# Antibody Fv designs against an anti-sigma factor antagonist

The target is an anti-sigma factor antagonist from Spirochaetota.

Target sequence: MDNINIAKDVRPGCVLLTVTGAVSSYTYGEFESRVHGALKENHVVLDLSGVTAMSSSGLGVLISAYDEGLKYQRRLCILNPSESVRRAIELTGFSEMFTVIKSLDELD

Starting Fv, with VH and VL each numbered sequentially: VH: QVQLVQSGAEVKKPGASVKVSCKAFGYTFTSYNMHWVRQAPGQGLEWVGWINPNSGLTNYAQKFQGRVTMTRDTSISTAYMELSRLRSDDTAVYYCARFEKLKETGGLKVYWGQGTMVTVSS VL: DIQMTQSPSSVSASVGDRVTIACRASQSKHGPYNWYQQRPGKAPQLLIYAYSQLQSGVPSRFSGSGSGTDFTLTINSLQPEDFATYYCQQIEVGGMTFGGGTKLEIK

Predicted starting complex, target first:
Amino acid sequence: MDNINIAKDVRPGCVLLTVTGAVSSYTYGEFESRVHGALKENHVVLDLSGVTAMSSSGLGVLISAYDEGLKYQRRLCILNPSESVRRAIELTGFSEMFTVIKSLDELD
Amino acid sequence: QVQLVQSGAEVKKPGASVKVSCKAFGYTFTSYNMHWVRQAPGQGLEWVGWINPNSGLTNYAQKFQGRVTMTRDTSISTAYMELSRLRSDDTAVYYCARFEKLKETGGLKVYWGQGTMVTVSS
Amino acid sequence: DIQMTQSPSSVSASVGDRVTIACRASQSKHGPYNWYQQRPGKAPQLLIYAYSQLQSGVPSRFSGSGSGTDFTLTINSLQPEDFATYYCQQIEVGGMTFGGGTKLEIK
Repeated sequence: MDNINIAKDVRPGCVLLTVTGAVSSYTYGEFESRVHGALKENHVVLDLSGVTAMSSSGLGVLISAYDEGLKYQRRLCILNPSESVRRAIELTGFSEMFTVIKSLDELD
Repeated sequence: QVQLVQSGAEVKKPGASVKVSCKAFGYTFTSYNMHWVRQAPGQGLEWVGWINPNSGLTNYAQKFQGRVTMTRDTSISTAYMELSRLRSDDTAVYYCARFEKLKETGGLKVYWGQGTMVTVSS
Repeated sequence: DIQMTQSPSSVSASVGDRVTIACRASQSKHGPYNWYQQRPGKAPQLLIYAYSQLQSGVPSRFSGSGSGTDFTLTINSLQPEDFATYYCQQIEVGGMTFGGGTKLEIK
């Protein structure tokens, strides 16, 4: 059974979402809801270091959320993506669309 | 100052191959994927595929699988698209294009090569 | 693969008219939808990105909207320089798809 856990931490200047587990065809809806909801609050940082699998549906959520965030003049950044996520991003052909950071200090 | 400069027009016979080049200026070539888009005379835009210049990874539109090969030479910041077993309906202008996400706004910018006309006729 | 259906294929209009161009994606999963303007003999130019965001230098008479699978480009009060061909585009995982285009001609 695919499981996802998303922990929220409201910080000065952003919302941090820490995602653990698989972002699959069965879990991407919760992922989408949480990411879009956070973008309505502030800039969003997704810690994807605990993501064990990233489906094309999950990547689609990242693409749509990033573009939707522009409507609110808000950024979506990926913190410490796991190897699975890094490979998935490269396969999109649009790796340059994603802002990847190694620490929250890169946000100032 | 980002500029994409493509090779000149080509005239080919059916069954031949063509290789179009796209030389990149004004940015780090390996940091951005290169896309190829074609447009037959009087027709719409058609995506052909992309190459990641750093890894060499490619993906092609289904229509071109088995006939298109995308390569690059990082030493001269140049991407290539080769199309084999040419047919008359491959006559088109072939563009290279690069996408950029602007840091300040998150907005999108697209840079196009000037286009390369490939004519396939007997 | 995503299919993009763009309509109408052509439209004849006068300076000052309002024109709406529609685009429909075969799947509703993934945004964006960009719009390009192309003049004869030139490469396409990005007009609108991320559904409704105007590219720098694009006049405010252009607007984009839509959700799910249905998206529109609206041009209010057409000007002579707006007679061109317009393409919608969806960027998605693995690639991109263009609509078939809409040629906007002067009446």

Every structure and effect reported here comes from computational prediction, and none is measured.

## VH CDR-H2 and the VL loops

Design 1 applies VH Leu57Ile + VL Ile91Thr + VL Val93Gln to the starting Fv, and predicted affinity is much lower. Originally, VH Leu57 in CDR-H2 rests on target Glu90 and Leu91. In CDR-L3, VL Ile91 meets target Phe94, and VL Val93 meets target Leu59 and Thr92. The variant cannot be placed reliably, so its contacts are unknown. Polar side chains may suit this largely hydrophobic surface poorly, but no substitution is tested alone. The starting Fv remains the template.

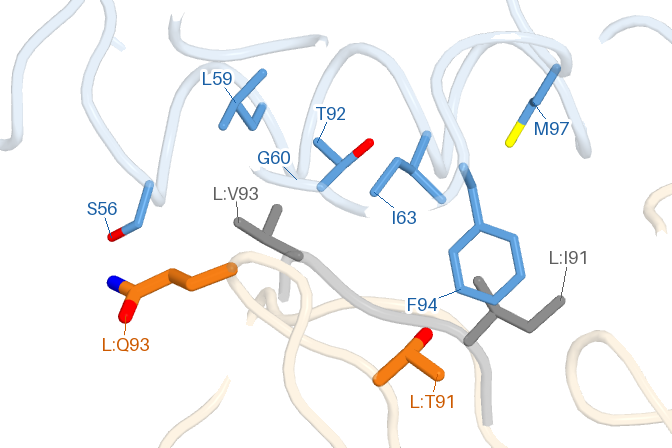
VL Val93Gln and VL Ile91Thr near target Leu59, Thr92 and Phe94, with old side chains gray, new ones orange and target residues blue. Here and below, any dashes link polar atoms that lie close in one sampled model; the text counts only contacts that most of the models share.

Design 2, VL Pro32Phe in CDR-L1, is predicted to be advantageous. Proline only grazes target Asp67, whereas phenylalanine lies against target Tyr66, Asp67 and Met97. The larger ring probably buries aromatic and nonpolar surface beyond proline's reach. Nearby, VL His30 gains a hydrogen bond to target Glu32 and contact with target Val61, while VL Ala50 reaches target Leu70. This design becomes the template.

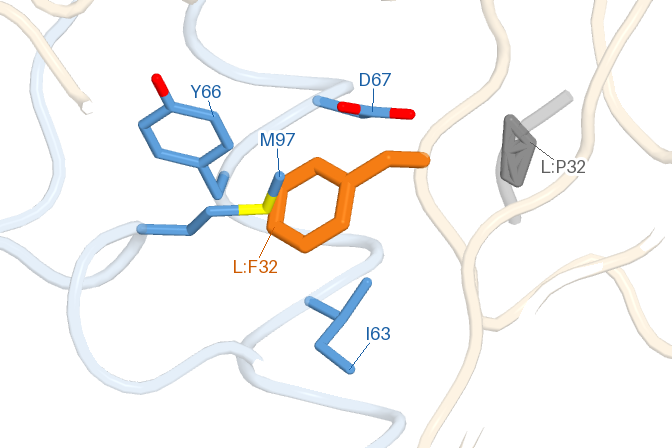
VL Pro32Phe beside target Ile63, Tyr66, Asp67 and Met97.

## VH CDR-H3

With VH Gly107Tyr, design 3 has lower predicted affinity. The glycine brushes target Tyr66, but the tyrosine finds no lasting partner. VL His30 also loses target Val61, and VL Ile91 loses target Met97. In this template, the added bulk may disturb the fit without supplying a contact in return. The substitution is set aside.

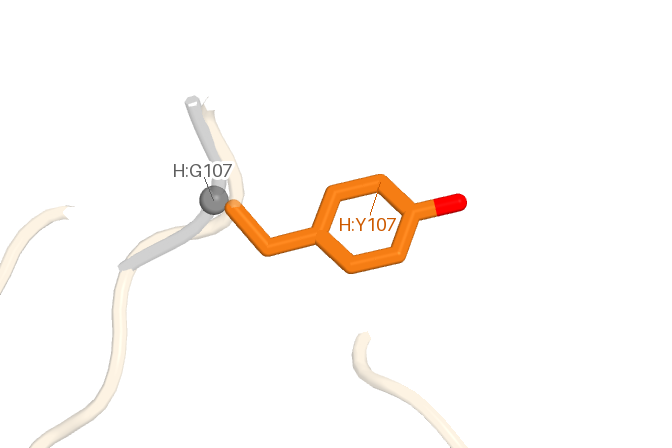
VH Gly107Tyr, with no target residue near enough to be drawn.

Design 4 carries VH Leu108Phe, which is predicted to be strongly damaging. Both side chains touch target Met97, so the ring finds no new partner. VH Lys101 gains contact with target Glu96, but the main-chain hydrogen bond between VL Gly94 and target Thr92 disappears. These modest changes do not readily explain so large a drop. The template keeps leucine.

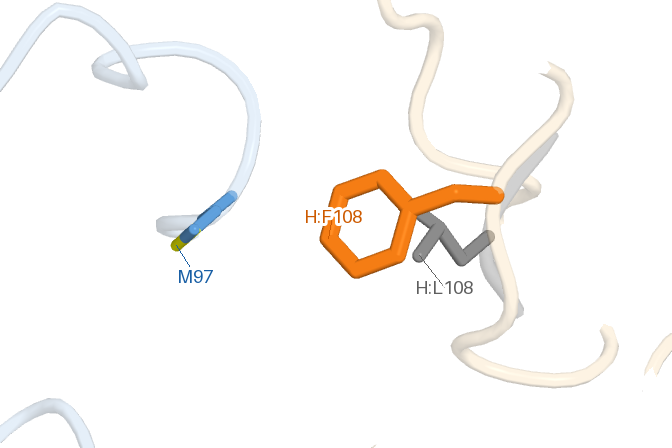
VH Leu108Phe next to target Met97.

VH Lys101Met gives design 5 a much lower predicted affinity. Methionine preserves lysine's packing against target Tyr66 and Met97, but lacks the amino group that hydrogen-bonds to target Thr99. VH Leu108 also leaves target Met97, and VL Gln53 loses its hydrogen bond to the backbone of target Leu70. The site seems to use both lysine's nonpolar stem and its polar tip, and lysine stays.

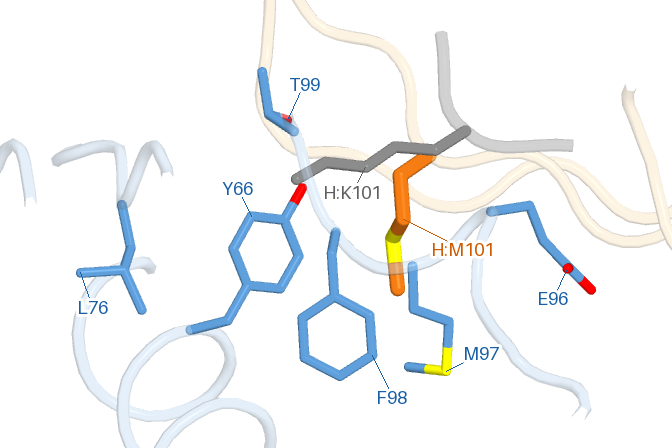
VH Lys101Met among target Tyr66, Met97 and Thr99.

## VL CDR-L1 and the CDR3 loops

Design 6 combines VH Leu108Phe + VL Phe32Ile + VL Tyr33Phe, and predicted affinity is lower. The Fv shifts on the target. VH Phe108 meets target Phe94 instead of Met97, VL Ile32 trades the former ring's partners for target Ile63 and Phe94, and VL Phe33 loses tyrosine's faint contact with target Asp67. VH Lys101 gains a salt bridge to that aspartate, but VH Asn33 and His35 lose their hydrogen bonds to the backbone of target Gly93. The rearrangement apparently costs more than it returns, and the template is unchanged.

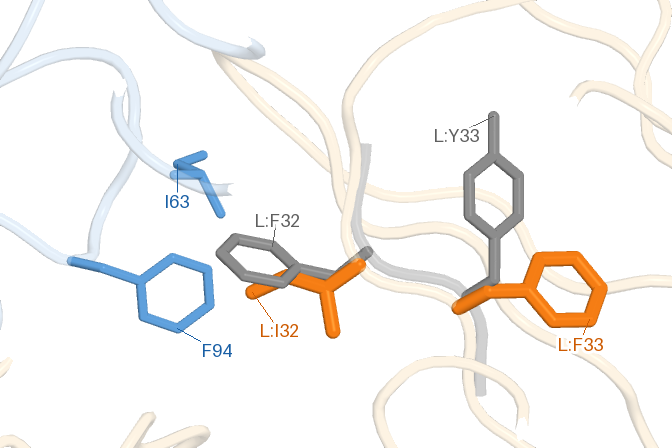
VL Phe32Ile and VL Tyr33Phe with target Ile63 and Phe94, the old binder superimposed on the new pose.

Design 7, VH Phe99Tyr + VL Phe32Gly + VL Tyr33Phe, is predicted to be damaging. In CDR-H3, VH residue 99 moves from target Phe94 to Glu96 and Met97. VL Gly32 hydrogen-bonds to target Asp67 through its backbone but has no side chain to cover target Tyr66 and Met97, and VL Phe33 makes no stable contact. Polar gains elsewhere, including a salt bridge from VH Lys103 to target Glu106, do not compensate. The missing ring is a plausible cause, though not an isolated one. None of these substitutions is kept.

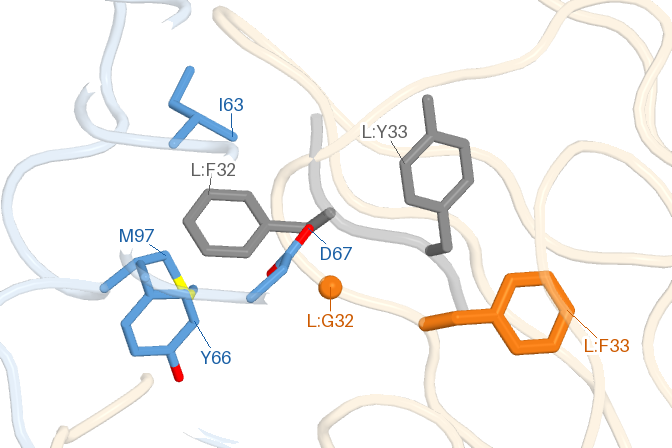
VL Phe32Gly and VL Tyr33Phe near target Tyr66, Asp67 and Met97.

For design 8, VH Lys101Arg + VL Phe32Tyr + VL Ile91Leu, predicted affinity is lower. Each exchange is conservative, yet the binding pose moves. VH Arg101 forms a salt bridge with target Asp67 in place of the hydrogen bond to target Thr99. VL Tyr32 only skims target Asp67, and VL Leu91 keeps target Phe94 but loses Met97. VH His35 also parts from target Gly93 and Phe94. As in design 6, a new salt bridge seems a poor trade for the established fit, and the template stands.

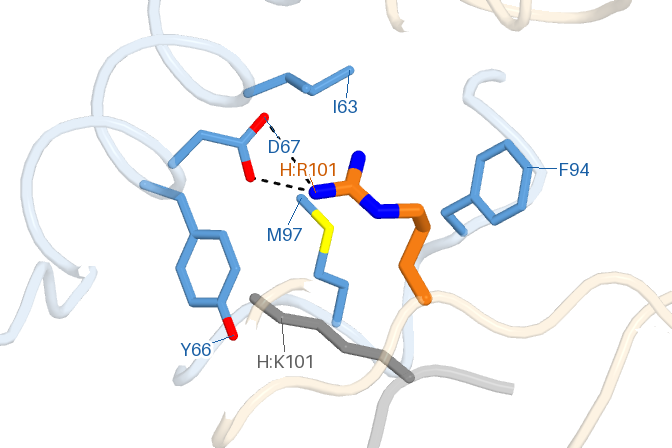
VH Lys101Arg with target Tyr66, Asp67, Phe94 and Met97, the old binder superimposed on the new pose.

VL His30Tyr, in design 9, is predicted to be tolerated, with affinity about unchanged. Tyrosine retains histidine's hydrogen bond to target Glu32 and its contacts with target Gly60 and Val61, and adds target Tyr28 and Ser64. Meanwhile, VL Ala50 and Gln53 lose interactions with target Leu70, and VL Ile91 loses target Met97. Either polar aromatic ring appears to fit, with gains and losses perhaps cancelling. The template retains histidine.

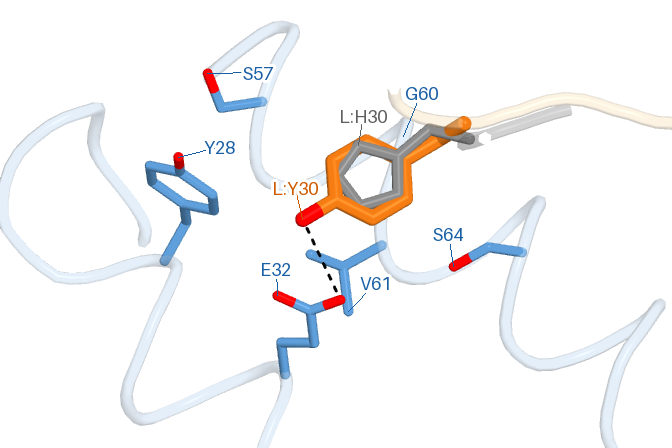
VL His30Tyr beside target Tyr28, Glu32, Gly60, Val61 and Ser64.

## The CDR2 loops and VH CDR-H3

Design 10 introduces VH Glu104Arg + VH Gly107Tyr + VL Tyr51Arg, and predicted affinity is higher. In CDR-L2, VL Tyr51 simply leans on target Asp67, whereas arginine forms a salt bridge with it. VH Glu104 has no consistent partner, but arginine there hydrogen-bonds to the backbone of target Asp108. VH Tyr107 lightly touches target Tyr66 and Gln73.

Added positive charge plausibly suits these acidic parts of the target, although the credit cannot be divided. VH Gly107Tyr is unfavorable alone in design 3 and may just be carried along here. All three substitutions enter the template.

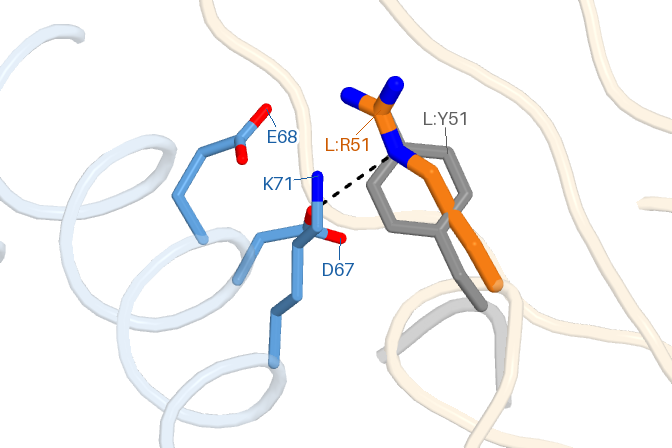
VL Tyr51Arg near target Asp67, Glu68 and Lys71.

In design 11, VH Ser55Asp in CDR-H2 is predicted to be damaging. The serine hydroxyl hydrogen-bonds to target Glu90, while aspartate sets a negative charge beside that carboxylate. Repulsion is the likely cause, and may also explain why VH Leu57 loses contact with the same glutamate. Serine is retained.

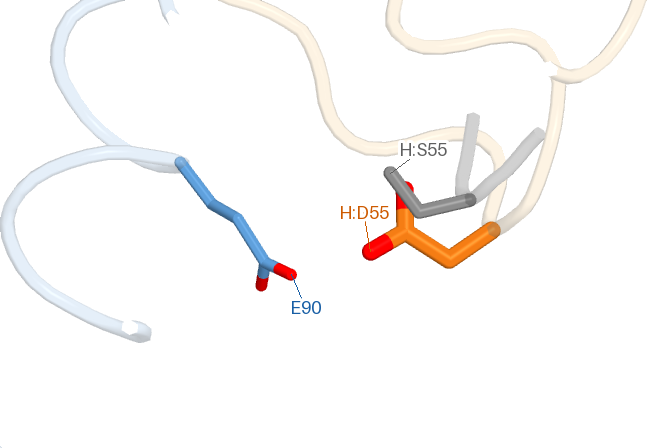
VH Ser55Asp next to target Glu90.

Design 12 makes the single substitution VH Phe99Leu and has higher predicted affinity. In the current template, phenylalanine makes only glancing contact with target Phe94 and Glu96. Leucine settles against target Phe94 and Met97, although VL Val93 loses target Ser56. A smaller, branched side chain probably fits this hydrophobic patch more closely than a flat ring. This design becomes the template.

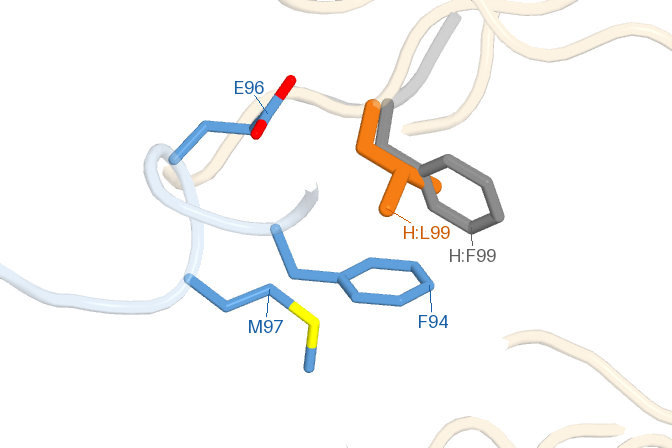
VH Phe99Leu with target Phe94, Glu96 and Met97.

## Around target Phe94 and Asp67

Design 13, VH Asn33His + VH Trp50Tyr + VL Arg51Lys, is predicted to be severely damaging. In CDR-H1, VH His33 still bonds to target Glu96, but loses asparagine's hydrogen bond to target Ser95 and switches from the backbone of target Gly93 to that of Thr92. In CDR-H2, VH Tyr50 makes the opposite switch and lacks tryptophan's contact with target Leu91. VH Leu99 also loses target Phe94.

VL Lys51 preserves the salt bridges that arginine makes in this template with target Asp67 and Glu68. That points toward the VH pair without proving it responsible. The template is unchanged.

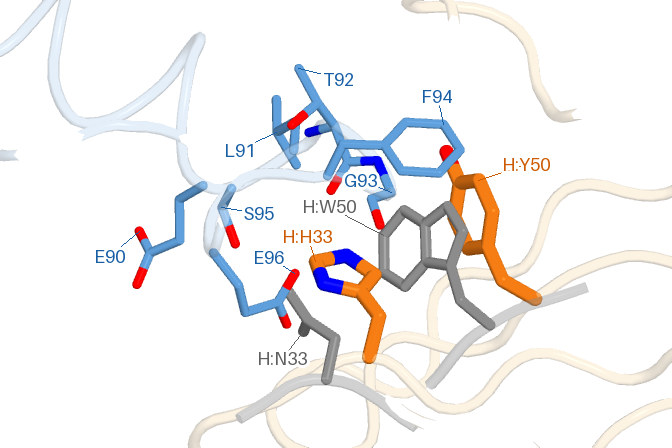
VH Asn33His and VH Trp50Tyr along target residues Glu90 to Glu96.

With VL Phe32Leu + VL Arg51Asn + VL Val93Tyr, design 14 has far lower predicted affinity. No dependable arrangement of the complex emerges, so only the old contacts offer clues. VL Phe32 covers target Tyr66, Asp67, Leu70 and Met97, VL Arg51 pairs with target Asp67 and Glu68, and VL Val93 touches target Leu59. Reduced packing, lost charge and added bulk could each contribute. The design is dropped.

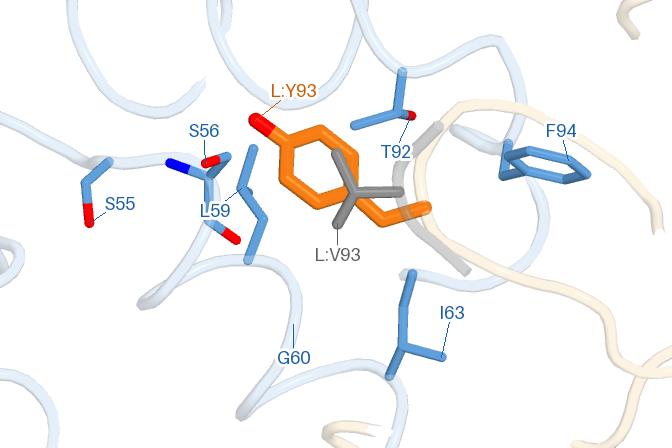
VL Val93Tyr near target Ser56, Leu59 and Thr92, the variant superimposed on the template's pose.

Design 15 tests VL Ile91Leu alone, and predicted affinity is lower. Both isomers contact target Phe94 and Met97. Elsewhere, VH Asn33 loses its hydrogen bond to target Ser95, along with its backbone bond and packing to target Glu96, while VL Gly94 regains its bond to target Thr92. Different branching may subtly alter how the Fv sits, but the local contacts do not explain the result. Isoleucine stays.

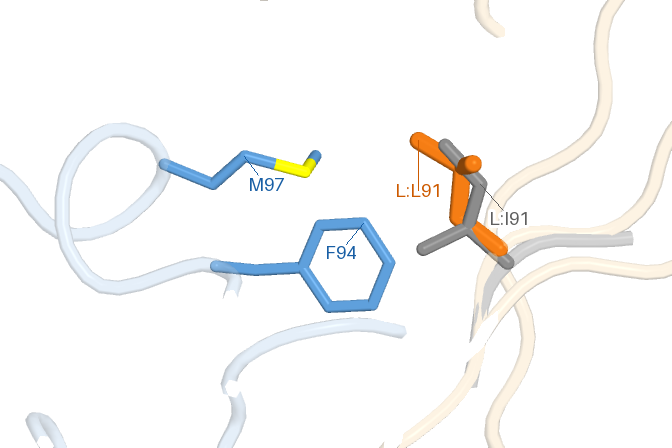
VL Ile91Leu beside target Phe94 and Met97.

VL Phe32Leu + VL Tyr33Phe + VL Arg51Lys, design 16, is predicted to be highly damaging. VL Leu32 keeps only target Tyr66 among the ring's partners. VL Phe33 lacks the hydrogen bond that the tyrosine's backbone makes to target Asp67, and VL Lys51 pairs with target Asp67 but no longer Glu68. VH Asn33 also loses hydrogen bonds to target Ser95 and Glu96. Several mild exchanges along one target helix seem to add up, and none is adopted.

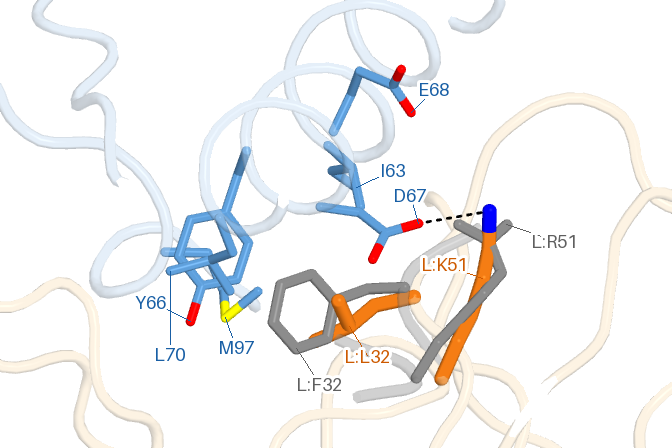
VL Phe32Leu and VL Arg51Lys with target Tyr66, Asp67, Glu68, Leu70 and Met97.

## The whole interface

Design 12 is the best overall, with a confidently modelled interface and much higher predicted affinity than the starting Fv. It carries VH Phe99Leu + VH Glu104Arg + VH Gly107Tyr + VL Pro32Phe + VL Tyr51Arg.

Final Fv: VH: QVQLVQSGAEVKKPGASVKVSCKAFGYTFTSYNMHWVRQAPGQGLEWVGWINPNSGLTNYAQKFQGRVTMTRDTSISTAYMELSRLRSDDTAVYYCARLEKLKRTGYLKVYWGQGTMVTVSS VL: DIQMTQSPSSVSASVGDRVTIACRASQSKHGFYNWYQQRPGKAPQLLIYARSQLQSGVPSRFSGSGSGTDFTLTINSLQPEDFATYYCQQIEVGGMTFGGGTKLEIK

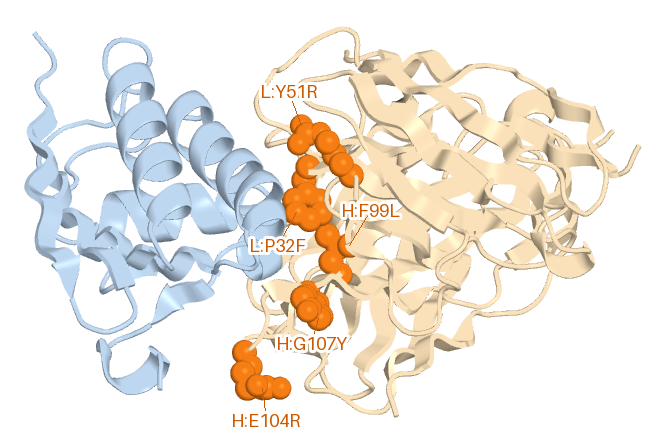
The final complex, with the target pale blue, the binder pale orange and side chains that differ from the start as orange spheres.

The predictions favor closely fitted hydrophobic side chains over target Tyr66, Phe94 and Met97: phenylalanine at VL 32, leucine at VH 99 and isoleucine at VL 91. Each preference is supported by a single substitution. Shape appears to matter more than size, since a ring helps at VL 32 while leucine outperforms phenylalanine at VH 99 and VH 108.

Around this patch, they favor matched polar groups. VH Lys101 combines packing with a hydrogen bond to target Thr99, and VL 30 accepts histidine or tyrosine opposite target Glu32. Arginine at VL 51 complements target Asp67 and Glu68, while VH Asn33, His35 and Trp50 hold the target backbone at Thr92 and Gly93, though none of these residues is tested alone. The same caution applies to VH Arg104, whose backbone bonds to target Arg75 in the final model.

The predictions disfavor negative charge beside target Glu90, a purely nonpolar side chain at VH 101, and combinations that replace VL Phe32 or make VL 91 and VL 93 polar. They tend to reward a new contact when the surrounding packing and hydrogen bonds remain largely in place.